Engineer: The target is a CENP-V/GFA domain-containing protein from Gammaproteobacteria: MTIACTCPCGHTTIAFSGEPVLRVHCHCRICQKVYDADYADFVMLSARQIARPQASDIRYAKHRPPPAVRRGTCPNCEHPVVAWMPLAPFLGLAFVPTANLPAGVKLPEPALHSFYHRRVKHVQDDVPKVAGYWASQWAVVRRFFTAWWLRGSRRG

The starting nanobody, numbered sequentially, is: QVQLQESGGGLVQAGGSLRLSCAASGTDSSRNPMGWYRQAPGKQREWVAGIRSIGRANYADFVKGRFTISRDNAKNTVFLQMNSLKPEDTAVYYCNRMEGGYEEERNPWGKGTQVTVSS

Predicted structure:
């Protein structure tokens, strides 16, 4: 099943197959700027779940090593549409803003607030909050692959 | 959640102007992009204009040069100045946070404000 994610203005669409693996609230400063919000709310996927990129209008920011995250935005409304983090040849992660998902898509609960030391303000909820760059990176990666492994186990 | 109250609509002749206001309350919205949308009878709601927290605005092609979106973050208010109105601009106008919105977490729509442009 393919899910089409559209920016708020309707110009750019990104499609993926299967289900989102993990949902994250990221408080890093780049995410704050790109999402124009106190924190970014996105789902994480394997890059292979994203349908082959169409010749769609996506404006990418220059990536910065390491870790390199290529952040794509809509050229019309400037909202985020997709981001990529390559981990190895043929292995990468993708990030899709939750706000771009169509109505009726079932989402996982947020797994964590990452980079919480950069928060604009405290968020009162029961979601785990992780501070520190390395702790945040580890928490996100660990939770992503744990969730991915559990999905593989269910398929048996 | 952001509670939204649209106002400023009305009946106007073609070529006229209206200024819509959107008062936001509840959760602080000054840090989020805000947008205006419209829905004509029998049509799907469509995006009209958006404004980022720093004031940068974007517009749908069908309103460029005629509409201007602005915000006053101190008052948590977003405005839409509509000039050179056409009969096809007739719709209920809504403001909201700019989100695609899955239903569980989408900010509820307000009642909107009716804009009617007579020929």
């Amino acid at each position: 099943m393919t899910i089409a994610c559209t920016c708020p203005c309707g110009h750019t669409t990104i499609a993926f197959s299967g289900e989102p693996v993990l949902r994250v609230h990221c408080h890093c400063r780049i995410c704050q700027k790109v999402y124009d919000a106190d924190y970014a709310d996105f789902v994480m996927l394997s890059a292979r779940q994203i349908a082959r990129p169409q010749a769609s209008d996506i404006r990418y920011a220059k990536h910065r090593p390491p870790p390199a995250v290529r952040r794509g935005t809509c050229p019309n409304c400037e909202h985020p549409v997709v981001a990529w983090m390559p981990l190895a040849p043929f292995l990468g992660l993708a990030f899709v803003p939750t706000a771009n998902l169509p109505a009726g898509v079932k989402l996982p609960e947020p797994a964590l607030h990452s980079f919480y030391h950069r928060r604009v303000k405290h968020v009162q909820d029961d979601v785990p909050k992780v501070a520190g760059y390395w702790a945040s990176q580890w928490a996100v990666v660990r939770r992503f692959f744990t969730a991915w492994w559990l999905r593989g186990s269910r398929r048996g | 959640q952001v509670q939204l109250q649209e106002s400023g609509g009305g009946l106007v002749q073609a070529g006229g102007s209206l200024r819509l206001s959107c008062a936001a309350s509840g959760t602080d919205s000054s840090r989020n992009p805000m947008g205006w949308y419209r829905q004509a009878p029998g049509k799907q709601r469509e995006w009209v204009a958006g404004i980022r927290s720093i004031g940068r605005a974007n517009y749908a092609d069908f309103v460029k040069g005629r509409f201007t979106i602005s915000r006053d973050n101190a008052k948590n208010t977003v405005f839409l100045q509509m000039n050179s109105l056409k009969p096809e601009d007739t719709a209920v106008y809504y403001c909201n946070r700019m989100e695609g919105g899955y239903e569980e977490e989408r900010n509820p729509w307000g009642k909107g404000t009716q804009v009617t442009v007579s020929s």

Analyst: All structures and binding outcomes here are predictions, with no measurements behind them.

Engineer: Does R52->Y + S53->D + G101->R make the binder less effective?

Analyst: Yes, far less, by prediction. In CDR2, R52 hydrogen-bonds to target K33's backbone and S53 to target D36, while CDR3's G101 bonds to target A99. The mutant has no reliable pose; repulsion between aspartates is one possible cause.

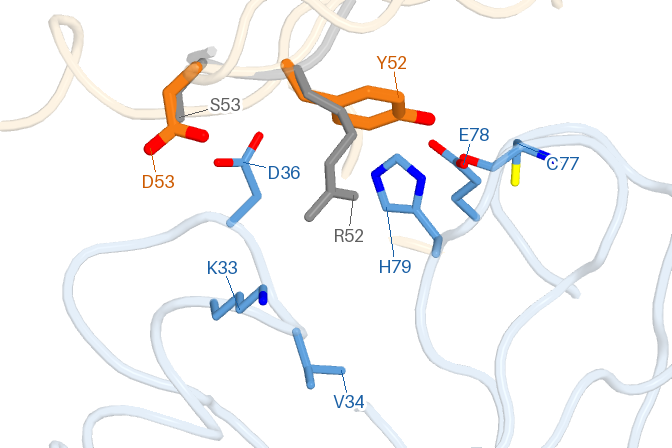
R52->Y + S53->D overlaid near target K33 and D36, with old side chains gray, new ones orange and target residues blue. The close-ups each come from a single predicted structure, whose polar contacts are dashed; a bond that most other predictions lack is treated as absent in the text.

Engineer: Is D28->K + N58->S + G100->D a gain or a loss for binding?

Analyst: A large predicted loss. Binder N58 and G100 originally bond to the backbones of target N76 and A99. The mutant cannot be placed confidently, leaving the culprit unclear.

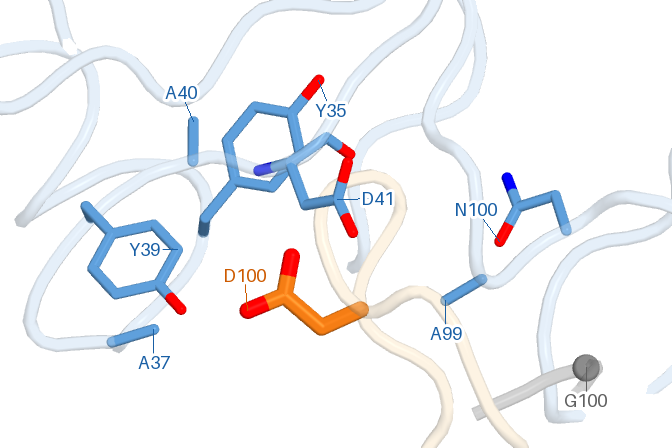
G100->D overlaid near target D41 and A99.

Engineer: Is D28->L + R31->M + E104->N a stronger or weaker binder than the parent sequence?

Analyst: Stronger, as modelled, and it becomes the parent sequence. CDR1's R31 gives up a salt bridge to target D38, and none of the new residues makes steady contact, so the contacts don't explain the gain.

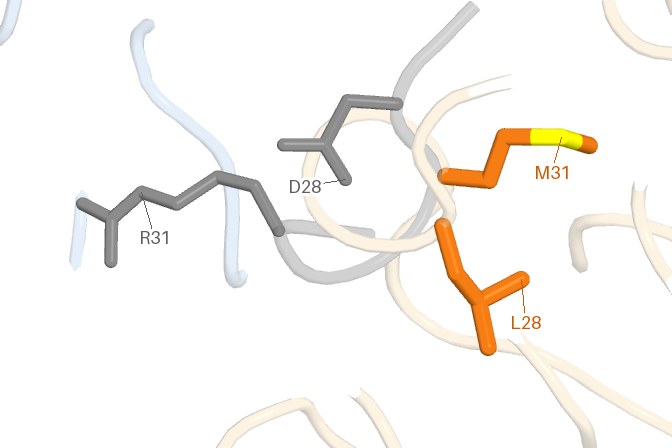
R31->M + D28->L, with no target residue close enough to draw.

Engineer: What does P33->R + S53->Y do to affinity?

Analyst: It sharply reduces predicted affinity. Binder P33 grazes target D36, which S53 bonds to. Bulky replacements may crowd that spot, though no dependable pose emerges.

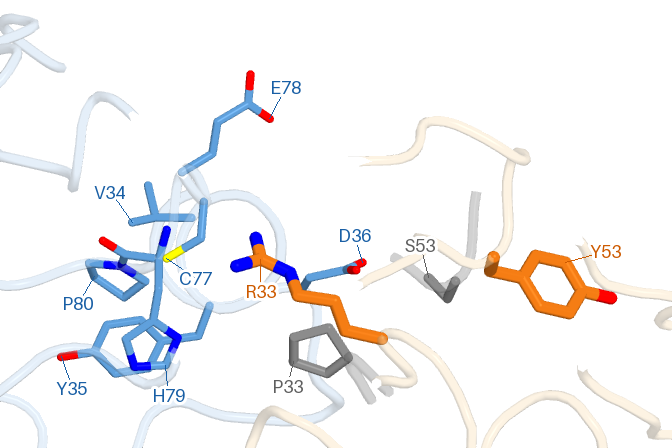
P33->R + S53->Y near target Y35, D36 and E78.

Engineer: Does S53->E + M98->V weaken binding?

Analyst: Yes, greatly, in the prediction. The binder loses S53's hydroxyl beside target D36 and shortens M98, which rests against target P8. Without a trustworthy pose, I can only suspect charge repulsion or lost packing.

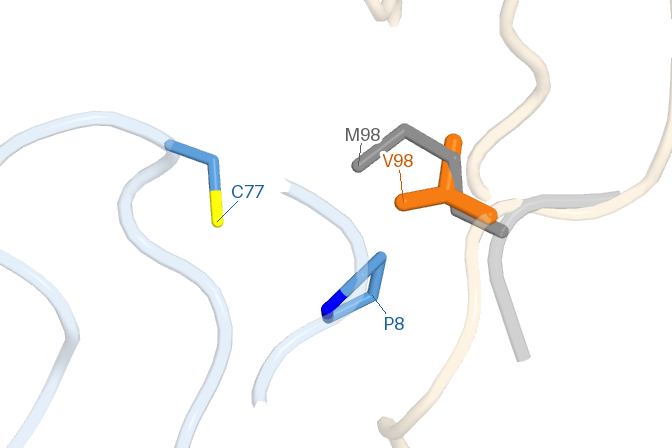
M98->V overlaid near target P8 and C77.

Engineer: Is M31->R + E103->Y a gain or a loss?

Analyst: A predicted gain, and both are carried forward. Neither old residue has steady contact. Now R31 lies against target Q32, D36 and A37, while CDR3's Y103 bonds to target D41 and touches T98 and A99. Binder S30 also bonds to target D38. Added positive charge plausibly suits this acidic surface.

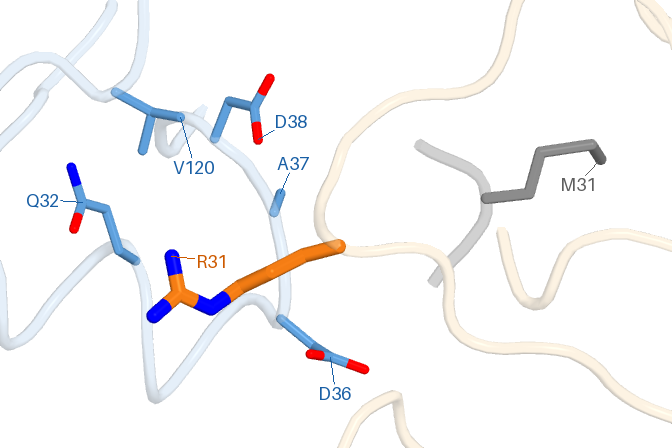
M31->R near target Q32, D36 and A37.

Engineer: Is E99->M + R106->I stronger or weaker than the parent sequence?

Analyst: Neither; predicted binding is equivalent, so the parent stays. In CDR3, M99 trades a glancing contact with target P8 for packing against A99, while I106 loses arginine's bond to target A103. These may cancel.

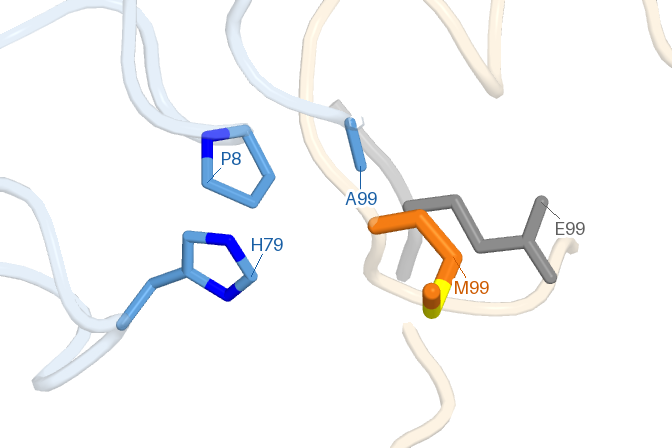
E99->M near target P8, H79 and A99.

Engineer: What does N32->S + R56->T + Y102->N do to affinity?

Analyst: It leaves predicted affinity about the same. The binder loses R56's salt bridge to target E78 and Y102's backbone bonds to target A99 and L101. New bonds, including S32's to target D36's backbone, may compensate.

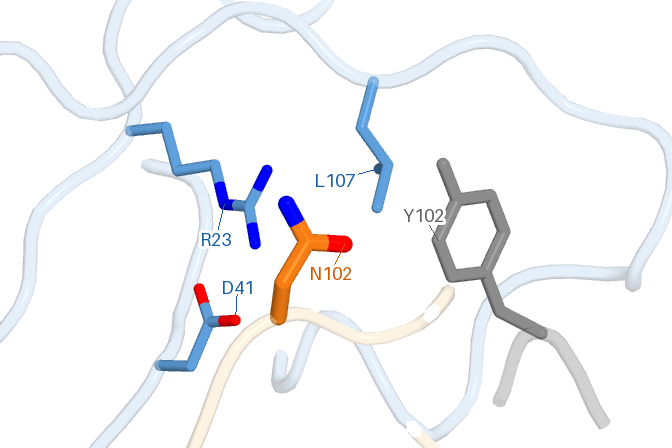
Y102->N near target R23, D41 and L107.

Engineer: Does S29->T + S53->V make the binder less effective?

Analyst: Yes, far less, as computed. V53 keeps the backbone bond to target D36 but lacks serine's hydroxyl bond, and binder S30 and R31 lose contacts too. S29 only grazes target D38, so position 53 is the likelier cause.

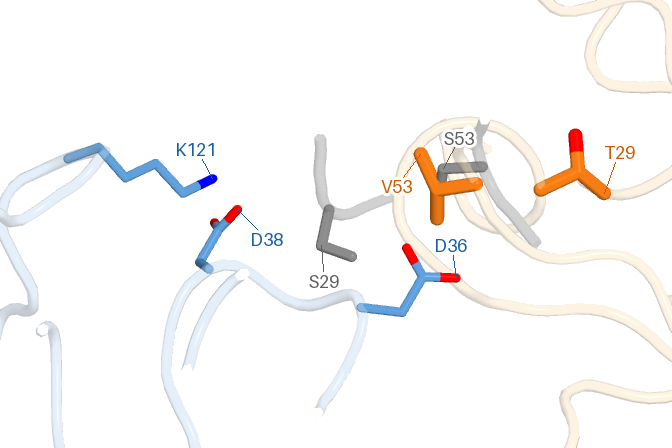
S53->V + S29->T near target D36, D38 and K121.

Engineer: Is N32->V + E99->V + Y103->E a gain or a loss?

Analyst: A wash, by prediction. Binder position 32 still skims target D36. E103 replaces a hydrogen bond to target D41 with a like charge, perhaps offset by V99 settling against target A99.

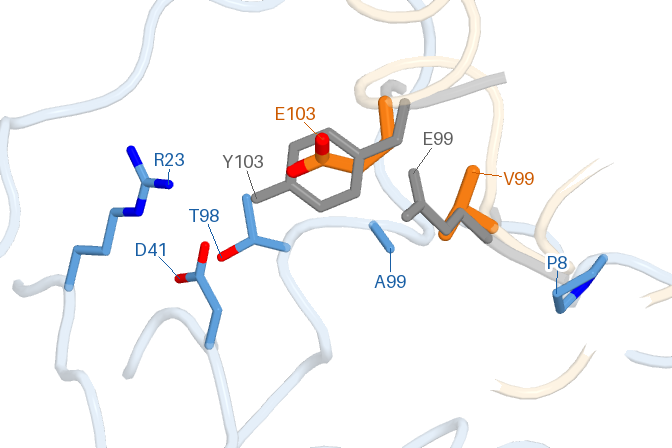
Y103->E + E99->V near target D41, T98 and A99.

Engineer: Is I54->E + N58->V + Y102->I stronger or weaker?

Analyst: Predicted stronger, making it the parent sequence. Binder residue 102 leaves target A99 and L101 to bond with C7's backbone and nestle against C9 and G10. Binder M98, N104 and R106 gain bonds to target H79, A99 and L101. V58 keeps its packing against target C77 and E78, while E54 brings a like charge near target D36, so I infer that the rearranged CDR3 helps, though no substitution is isolated.

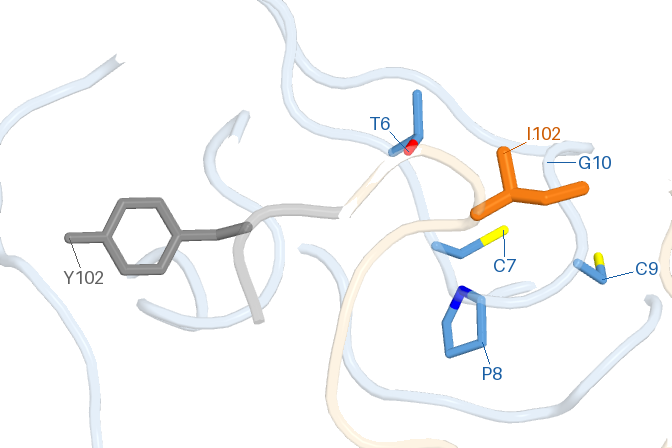
Y102->I near target C7, C9 and G10.

Engineer: What does R31->I + R52->K + V58->T do to affinity?

Analyst: It reduces expected affinity. I31 loses the salt bridge to target D36, and K52 loses the bond to target K33, suggesting that charge alone cannot replace arginine there. T58 retains valine's contacts.

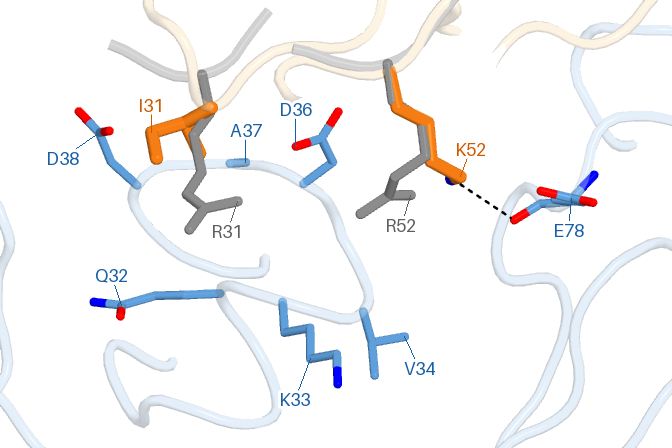
R31->I + R52->K near target K33, D36 and A37.

Engineer: Does S30->D + S53->V + E99->D weaken binding?

Analyst: Yes, greatly, as modelled. V53 again lacks the hydroxyl bond to target D36. D30 swaps a bond to target D38 for likely repulsion, although it gains a salt bridge to target K121. Binder position 99 remains marginal.

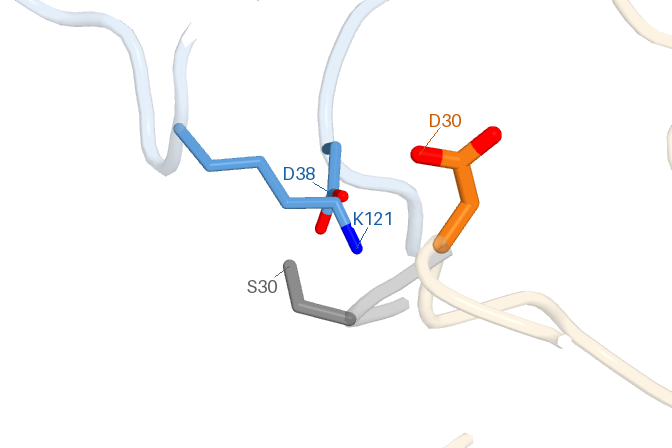
S30->D near target D38 and K121.

Engineer: Is V58->T + I102->S a gain or a loss?

Analyst: Neither, by prediction, so the parent stays. T58 packs as valine does, while S102 leaves target C7 to bond with D41. The pose shifts, and new CDR1 backbone bonds may balance lost CDR3 contacts.

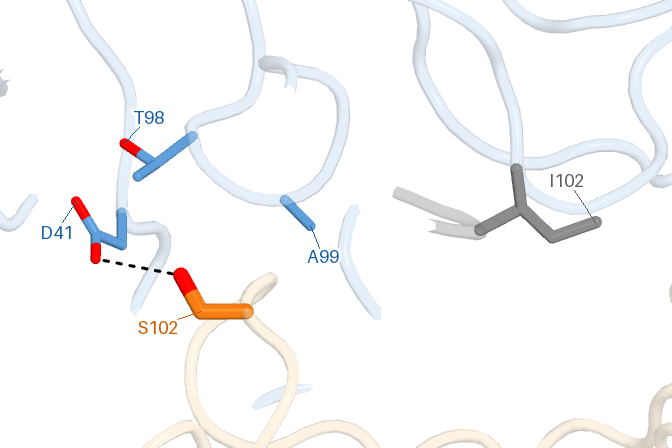
I102->S near target D41, T98 and A99.

Engineer: Is L28->P + P33->W + R106->S stronger or weaker?

Analyst: Weaker, as computed. W33 reaches beyond target D36 to E78, H79 and P80, but S106 loses arginine's bonds to the backbones of target L101, P102 and V105. P28 loses only a faint contact. The extra bulk apparently cannot repay the losses.

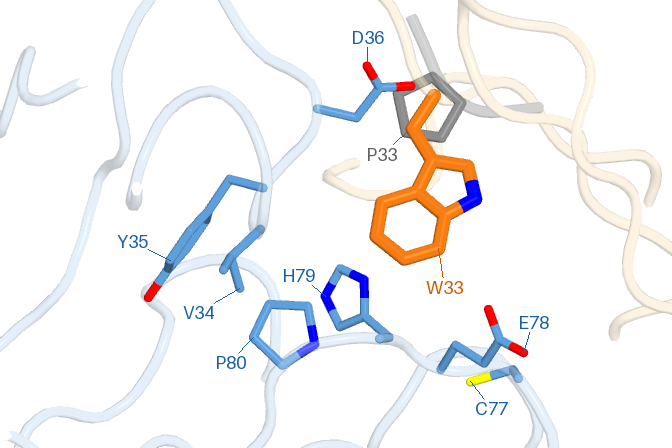
P33->W near target D36, E78, H79 and P80.

Engineer: What does S53->R + M98->V + I102->M do to affinity?

Analyst: It greatly reduces predicted affinity. The mutant sits differently: V98 loses target P8 and H79, and M102 moves to target Y39. R53 forms a salt bridge with target D38 but lacks serine's side-chain bond to D36.

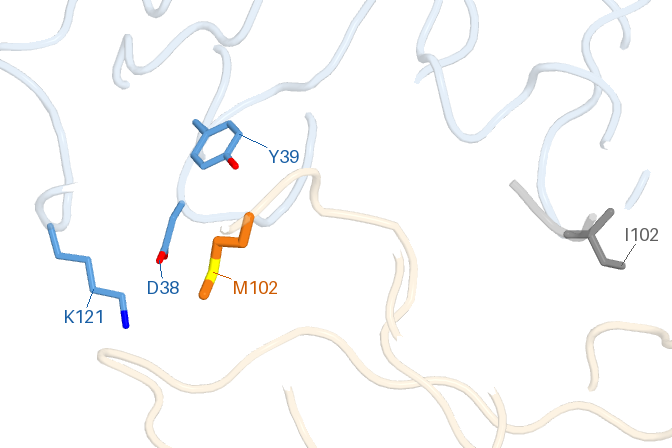
I102->M near target D38, Y39 and K121.

Engineer: Does R31->P + G100->M + G101->D make the binder less effective?

Analyst: Yes, in the prediction. P31 loses the salt bridge to target D36, and D101 loses the backbone bond to target A99. M100 gains packing in a shifted pose, but CDR3 may need glycine's flexibility.

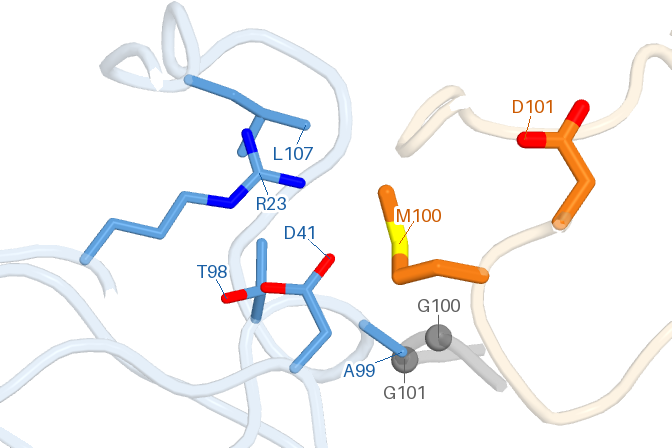
G100->M + G101->D near target D41, T98 and A99.

Engineer: Which design is best overall?

Analyst: The one carrying D28->L + I54->E + N58->V + Y102->I + E103->Y + E104->N, predicted to bind far better than the start: QVQLQESGGGLVQAGGSLRLSCAASGTLSSRNPMGWYRQAPGKQREWVAGIRSEGRAVYADFVKGRFTISRDNAKNTVFLQMNSLKPEDTAVYYCNRMEGGIYNERNPWGKGTQVTVSS

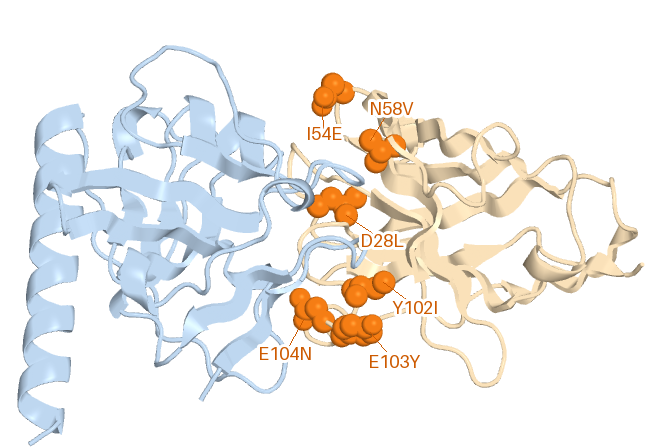
The final complex, target pale blue and binder pale orange, with changed side chains as orange spheres.

Engineer: What does this target want from a binder?

Analyst: The predictions favor hydrogen-bond donors facing the target's acidic D36 and D38: binder S30, R31, R52 and especially S53. Every mutant replacing S53 fares far worse, although each carries other substitutions.

Around target C77 and E78, they favor packing from binder V58 and framework W47, with a salt bridge from R56. In CDR3, they favor M98 against target P8, glycine at 101, and N104 and R106 bonding to the target's backbone. Binder I102 fits against target C9 and G10, though serine is tolerated. They argue against acids at binder positions 30, 53, 100 and 101, and bulk at 33 or 53.